# Mutating a nanobody against a UEV domain-containing protein

The target is a UEV domain-containing protein from Didymodactylos carnosus.

Target sequence: MAKQSQNEIDTMITKVKPKNRDLIRRDIMQALQRPASNLLLKINPYYFNDGSFKDLLCLAGTVAVNYKGNRYNIPIEIWLTDDHPNNPPMCYVKPTPDMYIAASANVESDGHIVIPYLKSWRHPSSDLANLIAQMSDVFGIQPPVYSNPSGANVARTPYPTQGRHI

Starting nanobody, numbered sequentially rather than by an antibody scheme: EVQLQASGGGLVQAGGSLRLSCAASGSGFRILAMAWYRQSPGKERELVAKSGKKSTYYADSVKGRFTISNDAAKNTVDLQMNSLKPEDTAVYYCNAGFRPYGSSPTDVEEVWGQGTQVTVSS

All structures and binding effects here are computational predictions, with no experimental measurement behind them.

Step 1. A33->E/S55->E, made on the starting nanobody as the first template, is predicted to impair binding severely. In the template, A33 of CDR1 rests against target Y47, while S55 of CDR2 lies against target S52 and F53 and hydrogen-bonds to the F53 backbone. The mutant cannot be placed reliably. Long, charged side chains probably suit this aromatic surface poorly, though neither mutation is tested alone.

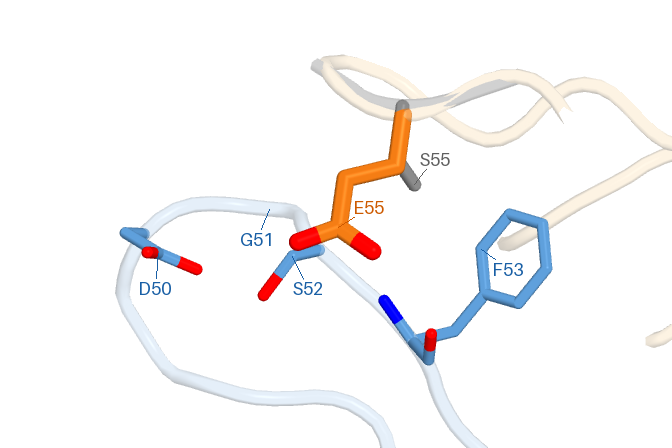
S55->E laid onto the template's pose near target D50, G51, S52 and F53, with the old side chain gray, the new one orange and target residues blue. Only one of the repeated predictions is pictured each time, with dashes for its possible hydrogen bonds; the text counts only contacts that most of the models share.

Step 2. With S55->G alone, predicted affinity decreases sharply, and no convincing complex emerges. Glycine removes the hydroxyl that can bond to the backbone of target F53, and it also loosens the loop. That suggests the serine helps seat CDR2, and that smallness alone is not enough.

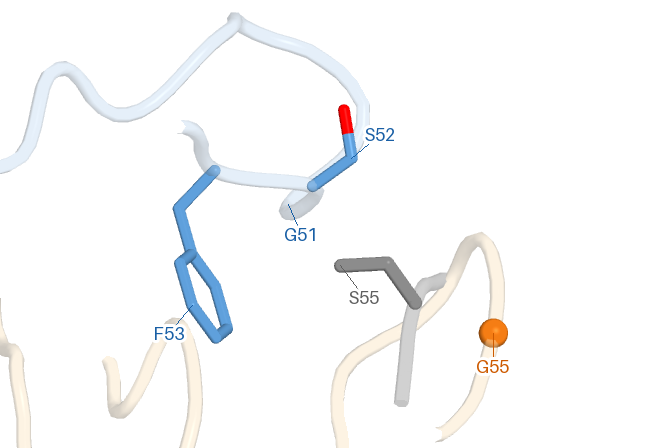
S55->G beside target G51, S52 and F53.

Step 3. S55->I/Y57->R/S104->L ranks far worse. Isoleucine cannot reproduce the serine's bond to the backbone of target F53, nor can leucine replace the bond from S104, in CDR3, to target K94. Binder Y57 has no stable contact to lose. The missing hydroxyls are plausible causes, but the mutant's placement is too uncertain to interpret.

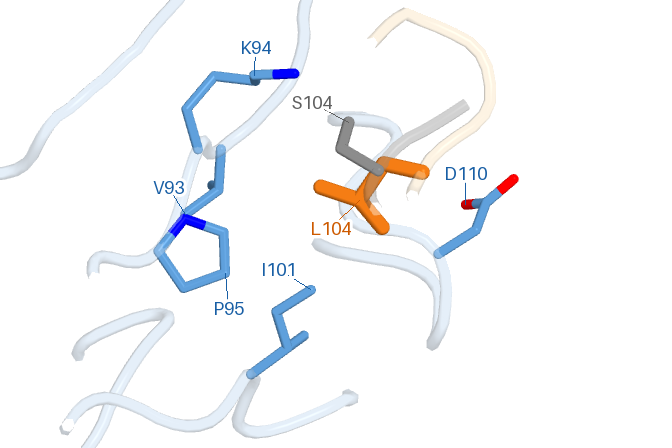
S104->L among target K94, P95, I101 and D110.

Step 4. For K53->L/K54->L/T106->K, the predicted effect is strongly negative. Both template lysines touch target G51, with K54 adding a backbone-to-backbone hydrogen bond. Binder T106 nestles against target W79 and Y92 and hydrogen-bonds to target E77 and K94. A lysine there may be too long, and would bring a like charge next to K94. With three mutations and no dependable pose, this remains an inference.

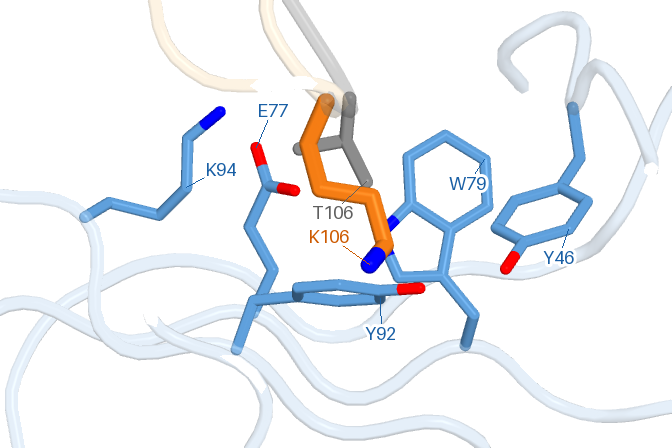
T106->K laid onto the template's pose, with target Y46, E77, W79, Y92 and K94.

Step 5. G52->S is predicted to improve binding. The glycine only grazes target G51 and F53, whereas the serine hydrogen-bonds to the G51 backbone and sits against F53. A small hydroxyl side chain seems well matched to this strand's accessible backbone. This mutant becomes the template.

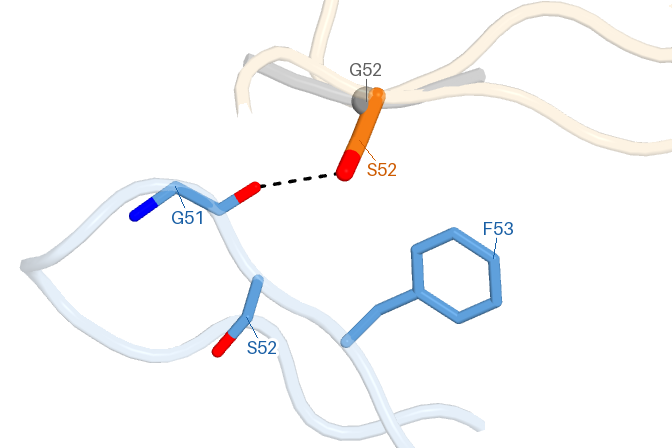
Binder G52->S next to target G51, S52 and F53.

Step 6. After P105->I, predicted binding is greatly reduced. The proline contacts target Y92 and D110, but isoleucine keeps only Y92. The nanobody also moves, and its T106 loses contact with target W79. The compact proline ring probably helps CDR3 hold a shape that fits here.

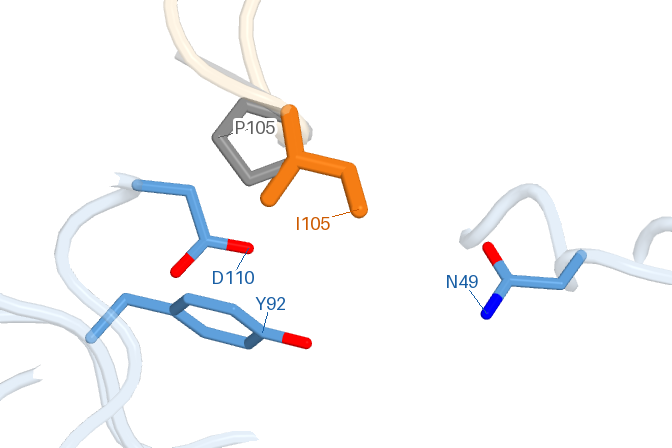
P105->I with target N49, Y92 and D110.

Step 7. S104->E ranks far worse than the template. The serine hydrogen-bonds to target K94, so a salt bridge from glutamate might seem attractive, yet no credible binding mode results. Target D110 is nearby and binder D107 already pairs with K94, so another acid may meet more repulsion than attraction.

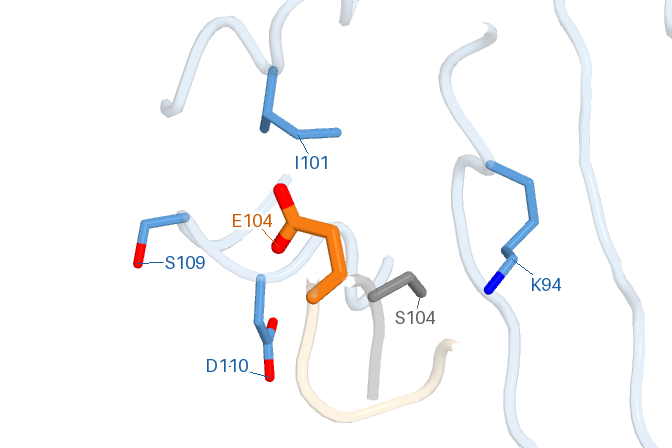
S104->E near target K94, I101, S109 and D110.

Step 8. With S52->G/S104->L, predicted affinity decreases. Leucine trades the hydrogen bond to target K94 for contacts with target P95, I101 and D110, and in the shifted pose binder T106 gains a backbone hydrogen bond to K94. Meanwhile CDR2 loosens: positions 52 and 55 lose their bonds to the target backbone, and K53 and K54 lose packing against target G51 and S52, respectively. Undoing step 5 probably contributes, leaving the leucine's own effect unclear.

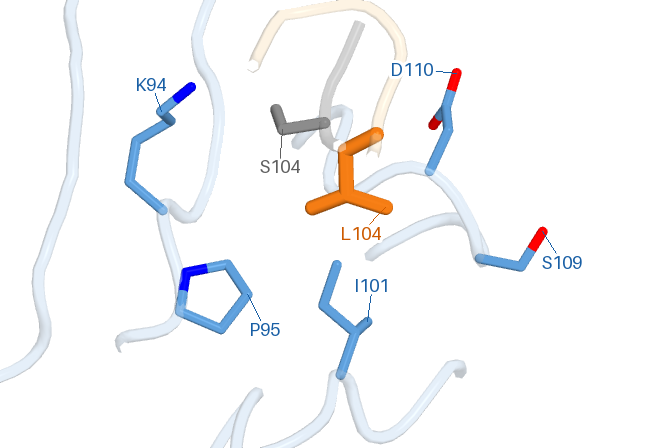
S104->L with target K94, P95, I101, S109 and D110.

Step 9. The predicted effect of T56->S/G97->P is positive. Neither original residue touches the target consistently, but P97 now lies against target Y47 and S56 brushes target F53. As the pose adjusts, binder A33 moves from Y47 to F53, binder K50 gains packing against Y47, and binder S104 switches its hydrogen bond from target K94 to the backbone of target D110. Better coverage of Y47 is a plausible explanation, although the two mutations are not separated. Both enter the template.

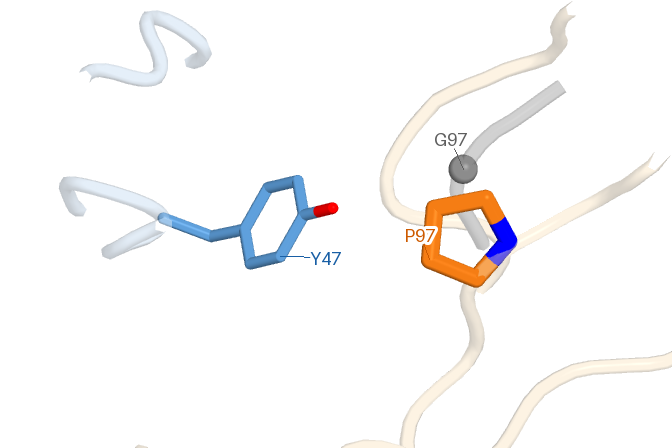
G97->P beside target Y47.

Step 10. K50->R is predicted to impair binding. The lysine hydrogen-bonds to target Y47 and lies along both Y47 and F53, while arginine keeps only F53. New contacts from binder K54 to target G51 and from binder Y57 to target F53 apparently do not compensate. Since the charge is conserved, lysine's shape and reach seem to be what matter.

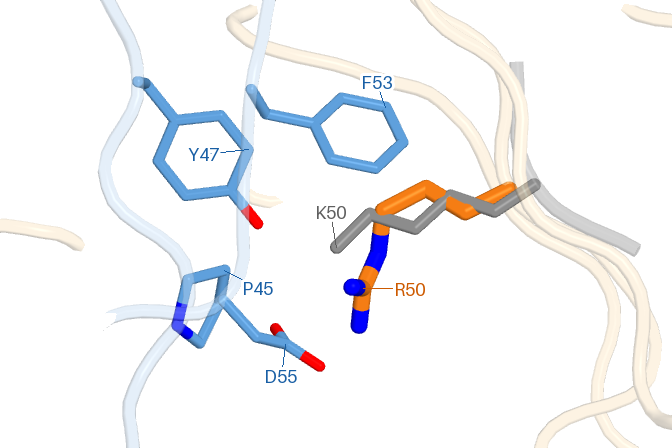
K50->R with target P45, Y47, F53 and D55.

Step 11. K50->V/N95->Y/V108->Y ranks worse. Valine retains target F53 but loses both the bond and the packing with target Y47. Binder Y108 keeps the Y47 contact and adds target P45, while position 95 stays out of steady contact. Binder A33 leaves F53, and S104 returns from target D110 to K94. As in step 10, losing the lysine may outweigh the added contacts.

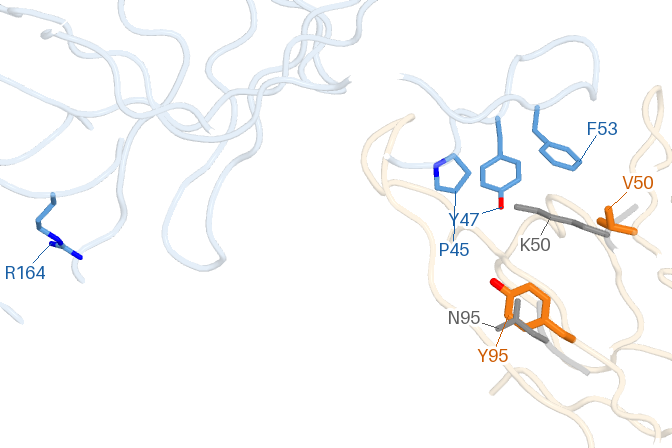
K50->V/N95->Y with target P45, Y47, F53 and R164.

Step 12. With L32->A/S52->E/S56->N, predicted binding is sharply reduced, and the complex has no trustworthy arrangement. Alanine shortens a side chain that reaches target Y47, and glutamate replaces the small serine bonded to the backbone of target G51. Either could be costly. Binder S56 only skims target F53, making it a less obvious cause.

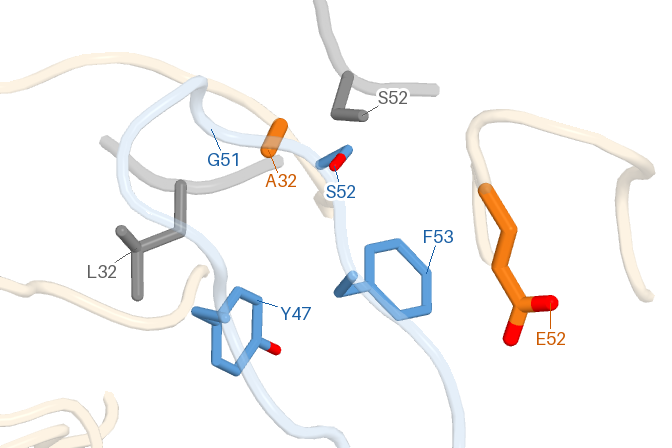
Binder L32->A/S52->E near target Y47, G51, S52 and F53.

Step 13. K50->W/S55->R/P105->A has a strongly negative predicted effect. The nanobody settles differently, with W50 against target G51 and S52, R55 in a salt bridge with target D50, and A105 keeping proline's partners while adding a backbone bond to target D110. However, binder positions 33, 50, 52 and 55 all let go of target F53, and the bonds from K50 to target Y47 and from binder S52 to target G51 disappear. The new polar contacts appear a poor exchange for that network.

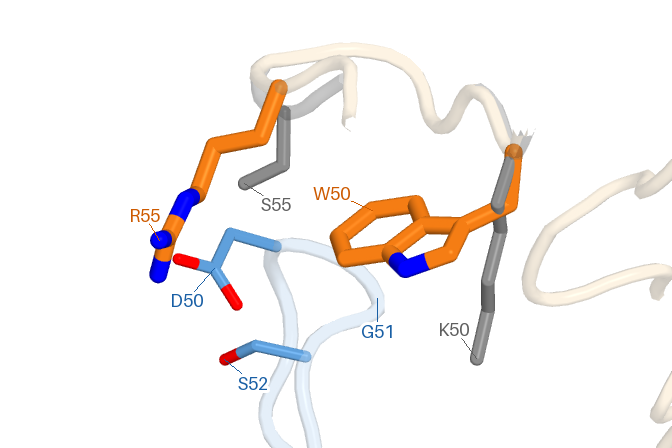
K50->W/S55->R with target D50, G51 and S52, the old binder laid onto the new pose.

Step 14. With Y57->R/P97->Y/P100->R, predicted affinity increases. Where Y57 hardly reaches target F53, arginine lies against the ring and forms a salt bridge with target D55. Binder Y97 keeps the contact with target Y47, position 100 has no lasting contact before or after, and binder S104 exchanges the backbone of target D110 for K94. The salt bridge and the larger ring at 97 may both help, but neither is isolated. Y57->R also appears in step 3, where its companions may have masked a benefit. All three mutations join the template.

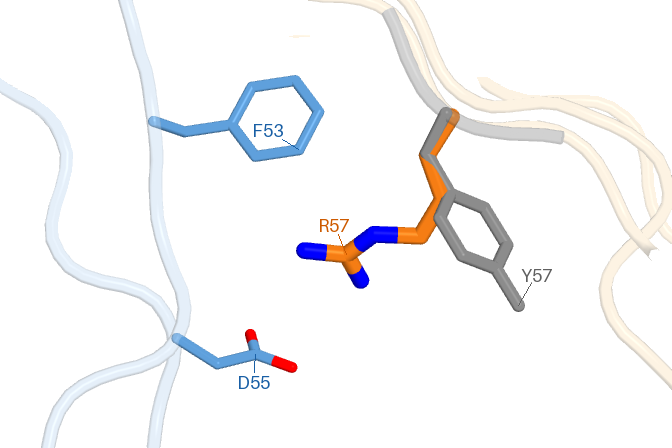
Y57->R beside target F53 and D55.

Step 15. L32->E/Y97->S ranks far worse. Both template residues lean on target Y47, and the mutant finds no reliable pose. Putting a charge at one position and removing the ring at the other probably strips that tyrosine of much of its hydrophobic cover.

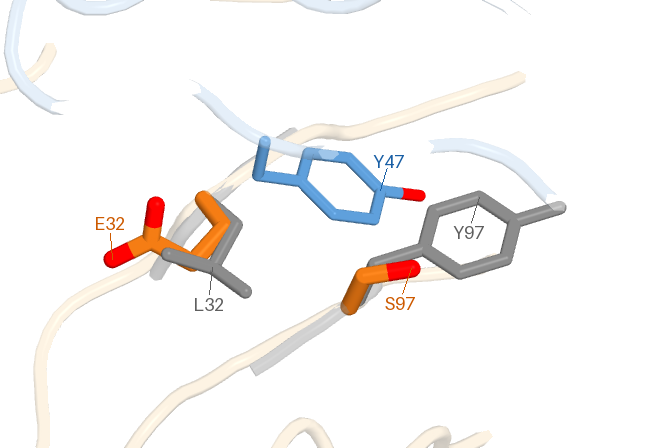
L32->E/Y97->S laid onto the template's pose around target Y47.

The best design is the template from step 14, which ranks far better than the start and has a confidently predicted interface. Relative to the start, it carries G52->S/T56->S/Y57->R/G97->Y/P100->R.

Final sequence: EVQLQASGGGLVQAGGSLRLSCAASGSGFRILAMAWYRQSPGKERELVAKSSKKSSRYADSVKGRFTISNDAAKNTVDLQMNSLKPEDTAVYYCNAYFRRYGSSPTDVEEVWGQGTQVTVSS

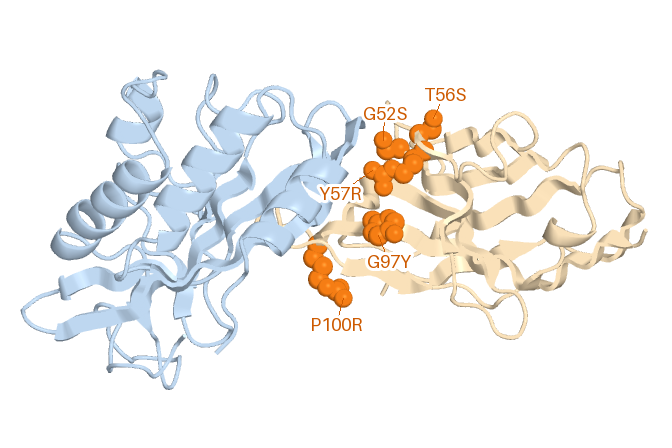
The final complex, with the target pale blue, the binder pale orange and side chains that differ from the start as orange spheres.

The predictions favor a binder that covers target Y47 and F53 while hydrogen-bonding to the neighboring backbone. Around Y47, that means hydrophobic or aromatic side chains at binder positions 32, 97 and 108, and lysine at 50. Along target G51 to F53, it means alanine at binder position 33, serines at 52 and 55, and backbone bonds from 53 and 54, with arginine at 57 reaching target D55. At the second patch, the favored CDR3 keeps P105 and T106 against target Y92, with S104, T106 and D107 as polar partners for target K94.

The predictions disfavor arginine at binder position 50, glycine at 55, glutamate at 104 and isoleucine at 105, each tested alone. Combined mutations also argue, less directly, against acids at 32, 33, 52 or 55, bulky residues at 55, and lysine at 106. Throughout, designs that gain new contacts at the expense of the CDR2 hydrogen bonds rank worse.